# Side-chain replacements in a minibinder against a DUF669 domain-containing protein

The target is a DUF669 domain-containing protein.

Target sequence: MAIKMSYNSGFQVTPEGTYTVLVDDISIETAKNGNEYLSLRLAVQNNEIVKTIRIPYWQNADTGEYRLFDLMNIAKAFGIPEDTEYQSYDEFFAALSEYSEVPISVRIEHYTNPNTGKVSLNLRDIKPADDLQDLVNPFI

Starting binder: NEKIPRTRFIVLPPDLPYPISLNTLRRIVRKRREALGDDDDLYKTRYLVYLKKPGSKKPPELIRSIDEDELDNQ

Predicted starting complex, target first:
């Protein structure tokens, strides 16, 4: 793979690292090709700016299923009780949306698509927030 | 070509007076839209409004679907 100059790619990307975040919006969005995805909006503080980012979770167009294991980790970090059952994806997403004021800890990693060069963000190490967080009230 | 569909989830505050009027639902949805501030002219948003009973461990229940067009109709 050759080194390619890209002058419009380095602005506004949230640095890799561990953050305390709120998931302050949950939406289902439809891409222009008709594929649906869950769009999670995170309120993130980096050292100088409180900003929001969106993390997509794509619905498989062939099966209609979502890969829920990362969302299950978010639910667990919110403290949703084990053995809670949901009758639909919409019911689950609505339940997650009620935790918009509950902080969680996530590690943001970058992924660069080797074919397009597009950088995306992945969430890892999702867990309840530690007591050292300041995001919940840093500017209220 | 028309706007792209978007669905948002809203769980109502637990202390609303019963019965909950449509005007109250519209006001809550408008306030949520304003608070998010990321509305995009590319999307046509539908709001799924859920009720969570205070103290209940059951999931929130869907009570109404409100299209964004209905908010601007007054």
């Amino acid at each position: 793979m050759a080194i390619k100059m890209s002058y419009n790619s380095g602005f506004q990307v949230t640095p890799e690292g561990t953050y305390t975040v709120l998931v302050d919006d949950i939406s289902i969005e439809t891409a222009k090709n008709g594929n649906e995805y869950l769009s999670l909006r995170l309120a993130v503080q980096n050292n100088e700016i409180v900003k929001t980012i969106r993390i997509p979770y794509w619905q498989n167009a062939d099966t209609g299923e979502y890969r829920l294991f990362d969302l299950m980790n978010i639910a667990k970090a919110f403290g949703i009780p084990e053995d809670t059952e949901y009758q639909s994806y919409d019911e689950f997403f609505a339940a997650l949306s009620e935790y918009s004021e509950v902080p969680i800890s996530v590690r943001i990693e970058h992924y660069t698509n080797p074919n397009t060069g597009k950088v995306s963000l992945n969430l890892r190490d999702i867990k309840p927030a530690d007591d050292l967080q300041d995001l919940v009230n840093p500017f209220i | 070509n028309e706007k792209i569909p978007r669905t948002r989830f809203i769980v109502l505050p637990p202390d609303l007076p019963y019965p909950i009027s449509l005007n109250t639902l519209r006001r809550i949805v408008r306030k949520r839209r304003e608070a998010l501030g990321d509305d995009d002219d590319l999307y046509k948003t539908r709001y799924l409004v859920y009720l969570k009973k205070p103290g209940s461990k059951k999931p929130p229940e869907l009570i109404r679907s409100i299209d964004e067009d209905e908010l601007d109709n007054q």

All structures and effects on binding described here are computed rather than measured, and may be mistaken.

## Pro59 to Ala

The first variant changes Pro59 to Ala in a binder loop, where the proline rests against the target's Tyr86 and Glu91. It comes out far behind the starting design in the prediction, with no reliable bound arrangement. Alanine offers less surface and frees a backbone that the proline ring restrains, and either could matter. The starting design remains the template, the best design so far and the basis for the next variant.

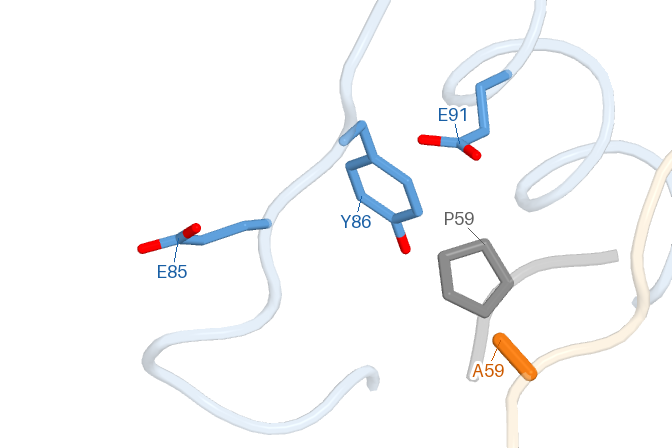
Pro59 to Ala, with the old side chain in gray, the new one in orange, and target residues Glu85, Tyr86 and Glu91 in blue. Each close-up shows one of several predicted models, with close polar atoms joined by dashes; the discussion ignores those that don't recur across predictions.

## Thr7 to Phe and Pro59 to Ile

Thr7, in the binder's first strand, shares a backbone hydrogen bond with target Ile28, while Pro59 meets target Tyr86 and Glu91. Changing Thr7 to Phe and Pro59 to Ile is predicted to weaken binding. The binder docks differently, with Phe7 against target Leu22, Ala43, Gln45 and Val50, and Ile59 against target Pro128. The added hydrophobic surface may favor a competing site.

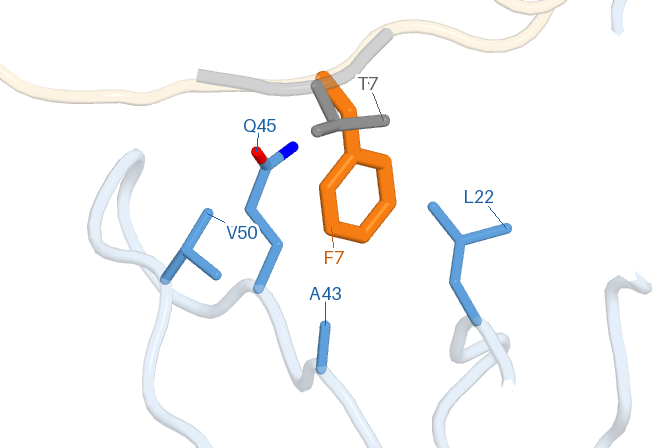
Thr7 to Phe, with target Leu22, Ala43, Gln45 and Val50.

## Phe9 to His and Val11 to Ile

Further along that strand, Phe9 lies among target Ile26, Ile28, Asp90, Phe93 and Ala94, and Val11 touches target Glu98. With Phe9 to His and Val11 to Ile, the modelled interface deteriorates sharply, and the binder cannot be placed with confidence. A polar imidazole probably suits the largely hydrophobic pocket poorly, although the larger Ile11 may contribute.

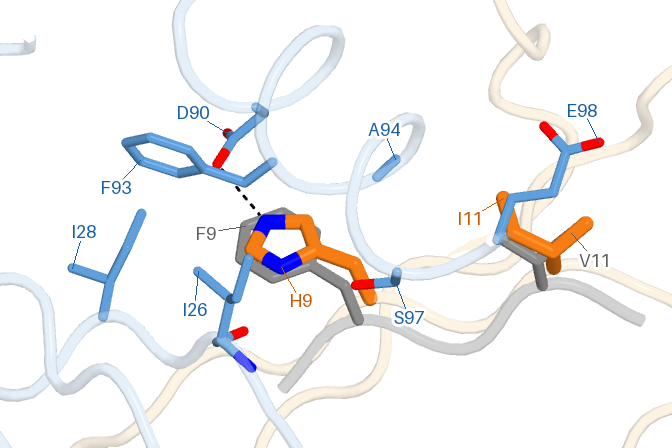
Phe9 to His and Val11 to Ile, with target residues including Ile26, Ile28, Phe93 and Glu98.

## Leu36 to Asn and Pro59 to Arg

This variant combines Leu36 to Asn, in the binder's helix, with Pro59 to Arg, beside target Tyr86 and Glu91. The leucine leans on target Asp25, and its backbone hydrogen-bonds to target Arg41. Predicted affinity decreases steeply, and no dependable complex emerges. Both replacements trade nonpolar surface for polar groups, but losing Pro59 may be enough, as it is with alanine.

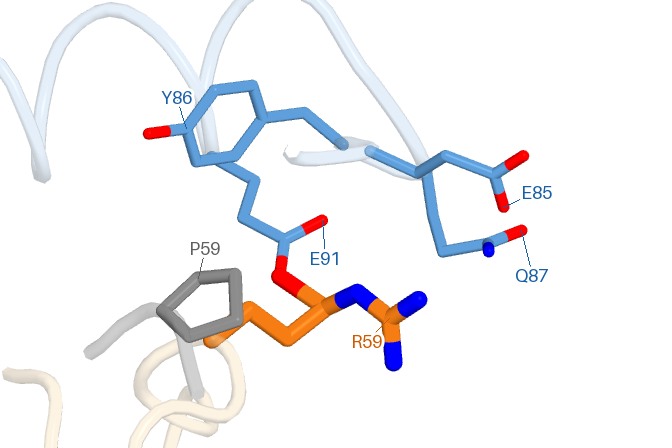
Pro59 to Arg, with target Glu85, Tyr86, Gln87 and Glu91.

## Pro5 to His and Lys52 to His

Pro5 pairs through its backbone with target Thr30, and Lys52, in the binder's second strand, only grazes target Glu98. The variant carrying Pro5 to His and Lys52 to His comes out ahead in the prediction and becomes the template.

His5 keeps the backbone bond, while His52 lies against Glu98 and hydrogen-bonds to it. Elsewhere, binder Val11, Gly55 and Lys57 gain contacts with target Ala94, Tyr99 and Pro81, respectively. The bond to Glu98 is a plausible source of the gain, but the two replacements cannot be separated. Pro59 loses both its contacts here, which suggests that its value lies partly in shaping the loop.

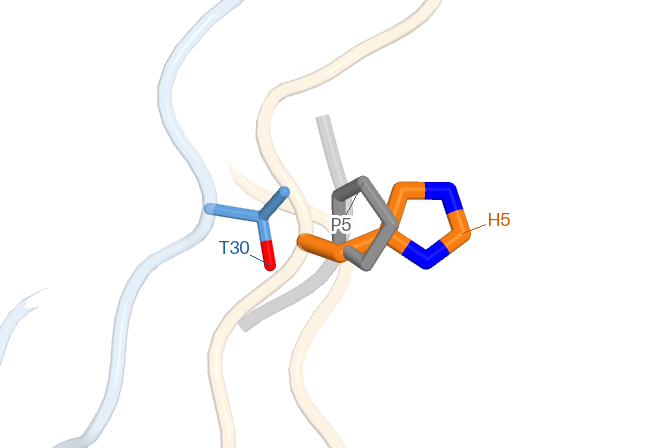
Pro5 to His, with target Thr30.

## Val11 to Thr

In the new template, binder Val11 touches Ala94 and Glu98 on a target helix. Val11 to Thr is predicted to strengthen binding, and joins the two histidines in the template.

Thr11 stays against Glu98, hydrogen-bonds to the backbone of Ala94, and bonds to target Ser97 through both side chain and backbone. Threonine has nearly the shape of valine, with a hydroxyl in place of one methyl, so it probably fills the same space while satisfying nearby polar groups. Binder Phe9 also gains a backbone bond with target Ile26, extending the strand pairing, and Pro59 regains target Glu91, although Gly55 loses its bond to target Tyr99.

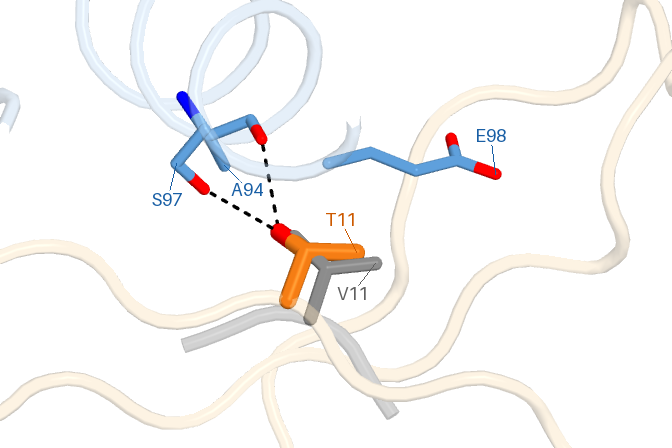
Val11 to Thr, with target Ala94, Ser97 and Glu98.

## Phe9 to Ala

Phe9 to Ala alters the binder residue that sits between the target's strand, at Ile26 and Ile28, and its helix, at Asp90, Phe93 and Ala94. The replacement is predicted to be very harmful, leaving no well-defined binding mode. Alanine can make the same backbone bond, so the loss most likely reflects a pocket that a methyl group cannot fill.

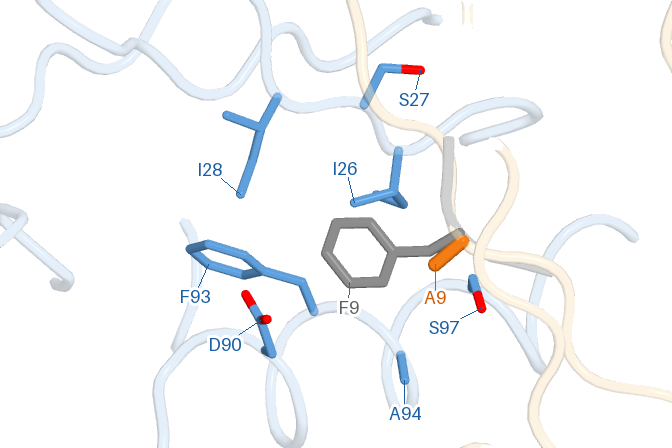
Phe9 to Ala, with target residues including Ile26, Ile28, Phe93 and Ala94.

## Ile10 to Glu and Leu36 to Phe

Binder Ile10 makes only glancing contact with target Ser97, whereas Leu36 now rests on target Asp24, Asp25 and Arg41. Ile10 to Glu together with Leu36 to Phe falls far behind the template in the prediction. The binder's position is uncertain, so contacts offer no explanation. The ring may be too bulky, or the added negative charge may be unwelcome near an acidic surface.

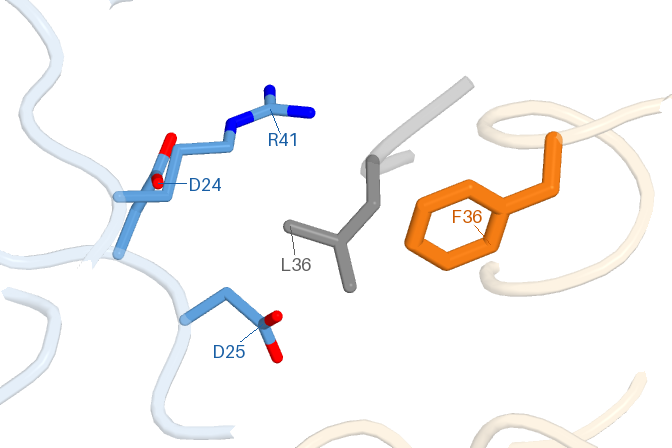
Leu36 to Phe, with target Asp24, Asp25 and Arg41.

## Arg6 to Lys and Arg32 to Gly

Binder Arg6 lies across target Ser27 and Glu29, near target Arg54, and Arg32 in the binder's helix just reaches target Ser100. Changing Arg6 to Lys and Arg32 to Gly greatly decreases predicted affinity, and no trustworthy arrangement remains. Lysine keeps the charge but lacks the flat guanidinium group, while glycine tends to destabilize helices. Either could be responsible.

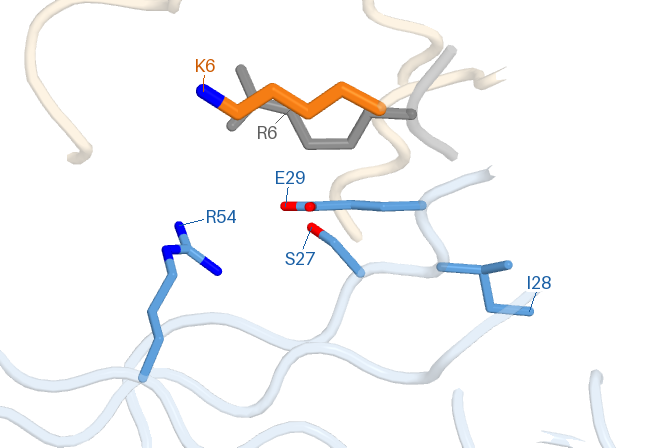
Arg6 to Lys, with target Ser27, Ile28, Glu29 and Arg54.

## Arg8 to Phe and Lys53 to Glu

Here Arg8 to Phe replaces a strand residue that forms a salt bridge with target Asp25, and Lys53 to Glu replaces a loop residue that brushes target Glu98. The modelled interface deteriorates severely, to the point that its contacts cannot be assigned. Phenylalanine cannot maintain the salt bridge, and Glu53 may repel Glu98.

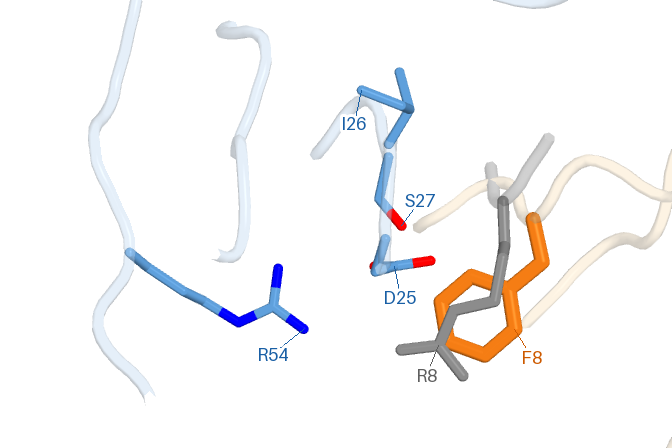
Arg8 to Phe, with target Asp25, Ile26, Ser27 and Arg54.

## Thr7 to Ser and Lys57 to Phe

Binder Thr7 pairs with the backbone of target Ile28, and the loop residue Lys57 lightly touches target Asp83 and Thr84. Thr7 to Ser with Lys57 to Phe comes out behind in the prediction. Ser7 preserves the pairing and Phe57 settles against target Gly79, Ile80 and Pro81, but Thr11 loses its backbone bond to target Ser97. The new loop contacts apparently fail to offset that loss, or perhaps serine's weaker preference for strands.

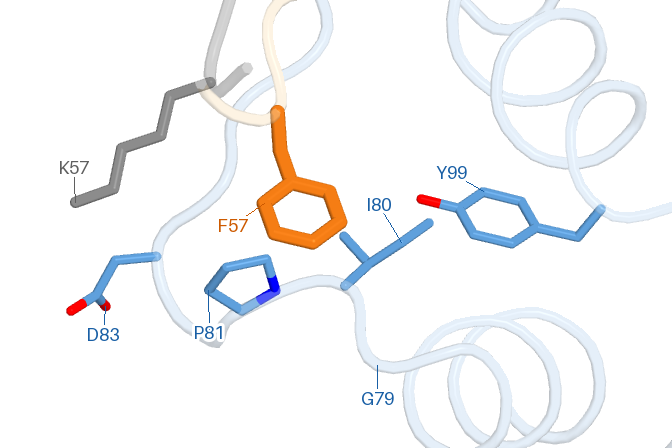
Lys57 to Phe, with target Gly79, Ile80, Pro81, Asp83 and Tyr99.

## Ile10 to Arg and Thr11 to Ile

Ile10 sits at the fringe of the interface by target Ser97, while its neighbor Thr11 hydrogen-bonds to target Ala94 and Ser97. Together, Ile10 to Arg and Thr11 to Ile are predicted to weaken binding greatly, and the binder finds no convincing position. Isoleucine lacks the hydroxyl that Thr11 uses, a likely cause, though an effect of Arg10 cannot be excluded.

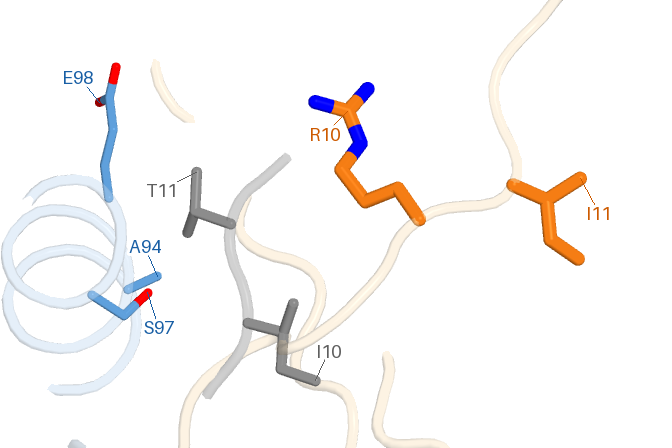
Thr11 to Ile and Ile10 to Arg, with target Ala94, Ser97 and Glu98.

## Ile10 to Thr

Ile10 to Thr changes only the residue that skims target Ser97. It is predicted to be harmless but brings no gain, so the template keeps isoleucine. Thr10 makes the same marginal contact. Side chains alternate between the faces of a strand, so this one probably points away from the surface that binder Phe9 and Thr11 engage.

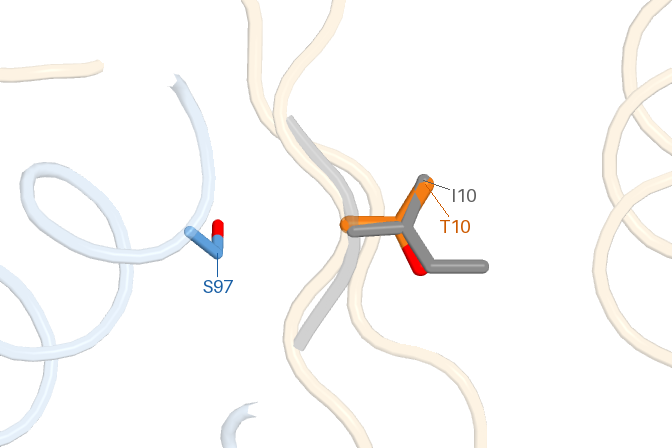
Ile10 to Thr, with target Ser97.

## His5 to Met and Phe9 to Trp

Binder His5 bonds to the backbone of target Thr30, and Phe9 occupies the pocket around target Ile26, Ile28 and Phe93. With His5 to Met and Phe9 to Trp, predicted affinity decreases sharply and the complex is poorly defined. Position 5 makes its bond as either proline or histidine, so an oversized indole at position 9 is the likelier cause, although neither replacement is tested alone.

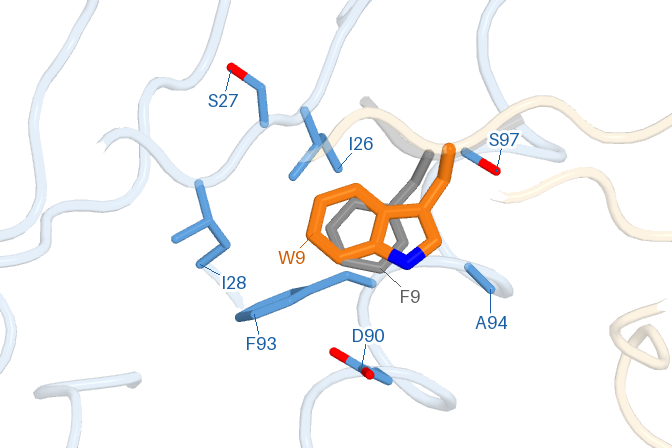
Phe9 to Trp, with target residues including Ile26, Ile28, Asp90 and Phe93.

## Arg8 to Glu

Arg8 to Glu reverses the charge of a binder residue that pairs with target Asp25 but also lies close to the positive target Arg54. This variant ends up far behind in the prediction, without a credible docking geometry. The salt bridge to Asp25 seems to outweigh any repulsion from Arg54, and glutamate would set one carboxylate against another.

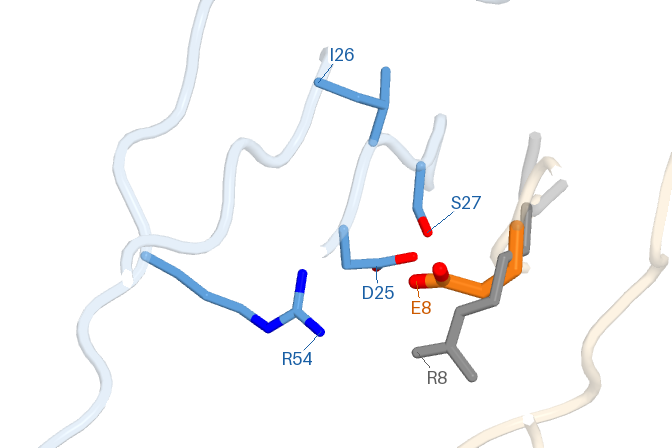
Arg8 to Glu, with target Asp25, Ile26, Ser27 and Arg54.

## Arg32 to Lys

In the binder's helix, Arg32 to Lys exchanges a residue in slight contact with target Ser100. Predicted affinity is essentially unchanged, and the template retains arginine. Lys32 hydrogen-bonds to the backbone of target Asp24, but such a bond from a flexible side chain may gain little over bonding to water.

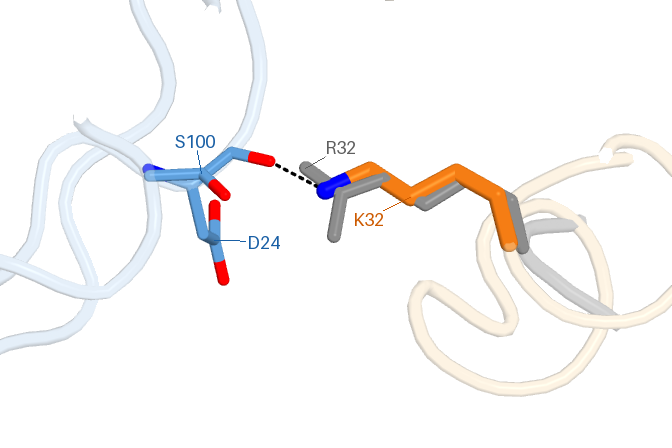
Arg32 to Lys, with target Asp24 and Ser100.

## Phe9 to Gly and Lys53 to Arg

Phe9 to Gly, at the pocket between the target's strand and helix, is paired with Lys53 to Arg, at the edge of target Glu98. The combination is predicted to be highly harmful, and no bound arrangement is reliable. As with alanine, an empty pocket is the probable reason. The conservative replacement at position 53 is not examined separately.

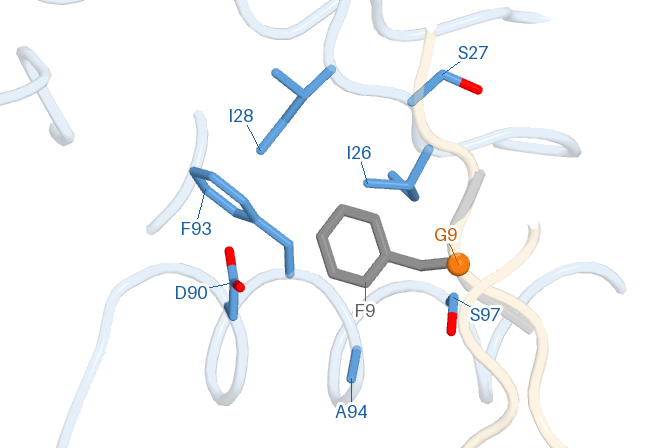
Phe9 to Gly, with target residues including Ile26, Ile28, Phe93 and Ala94.

## Pro60 to Arg

The binder's loop residue Pro60 nestles against target Tyr86, Ala94 and Ala95. On changing Pro60 to Arg, the modelled interface deteriorates. Arg60 touches target Glu91 and Ala95 and forms a salt bridge with target Glu98, but Phe9 loses its backbone bond to target Ile26, and Thr11 its bonds to target Ser97. The new ion pair appears to come at the cost of the first strand's fit.

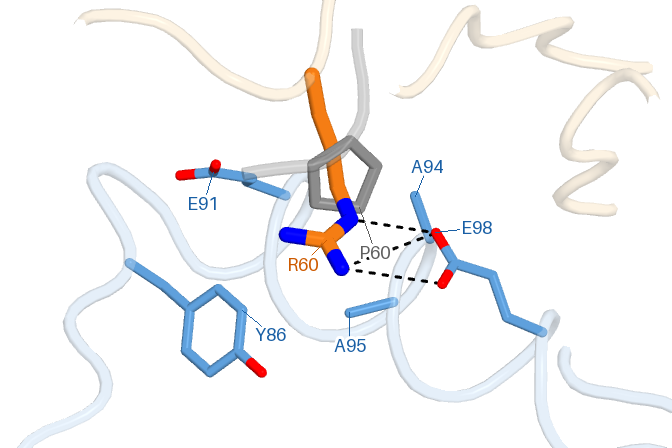
Pro60 to Arg, with target Tyr86, Glu91, Ala94, Ala95 and Glu98.

## Arg6 to Asp

Arg6 to Asp changes the binder side chain that lies over target Ser27 and Glu29, near the like charge of target Arg54. It is predicted to weaken binding drastically, leaving the binder's placement unresolved. Aspartate is probably too short to cover the same surface, may repel Glu29, and is generally a poor strand former.

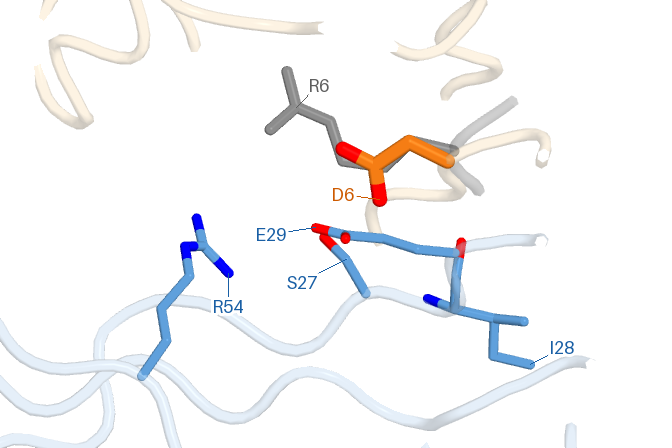
Arg6 to Asp, with target Ser27, Ile28, Glu29 and Arg54.

## The final design: Pro5 to His, Val11 to Thr and Lys52 to His

The best design overall carries these three replacements. It comes out far ahead of the starting binder in the prediction, and its interface is modelled with confidence.

Final binder: NEKIHRTRFITLPPDLPYPISLNTLRRIVRKRREALGDDDDLYKTRYLVYLHKPGSKKPPELIRSIDEDELDNQ

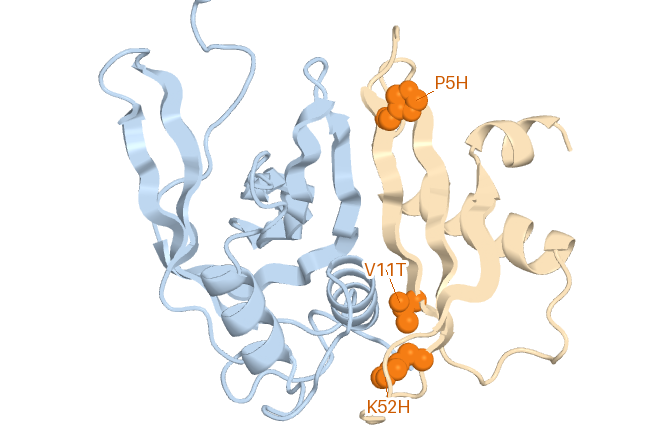
The final complex, with the target in pale blue, the binder in pale orange, and the side chains that differ from the start as orange spheres.

## What this target wants from a binder

The predictions favor a binder strand whose backbone pairs, at positions 5, 7 and 9, with target Thr30, Ile28 and Ile26. On that strand they favor phenylalanine at 9 for the hydrophobic pocket, threonine at 11 for hydrogen bonds to target Ala94 and Ser97, and arginines at 6 and 8 facing target Glu29 and Asp25.

Around the strand, the preferred model has His52 bonded to target Glu98, Leu36 against target Asp24, Asp25 and Arg41, and prolines at 59 and 60 beside the target helix. Binder Asp38 forms salt bridges with target Arg41 and Arg54, and Tyr43 and Tyr50 touch target Glu29 and Ala94, but no variant tests these three. Binder positions 10 and 32 tolerate threonine and lysine, respectively.

The predictions disfavor acidic residues at 6 or 8, loss of either loop proline, and removal of the Phe9 ring. Histidine or tryptophan at 9, isoleucine at 11, and asparagine or phenylalanine at 36 also fare badly, though only tested alongside other replacements. New loop contacts are not predicted to pay when they come with lost hydrogen bonds along the first strand.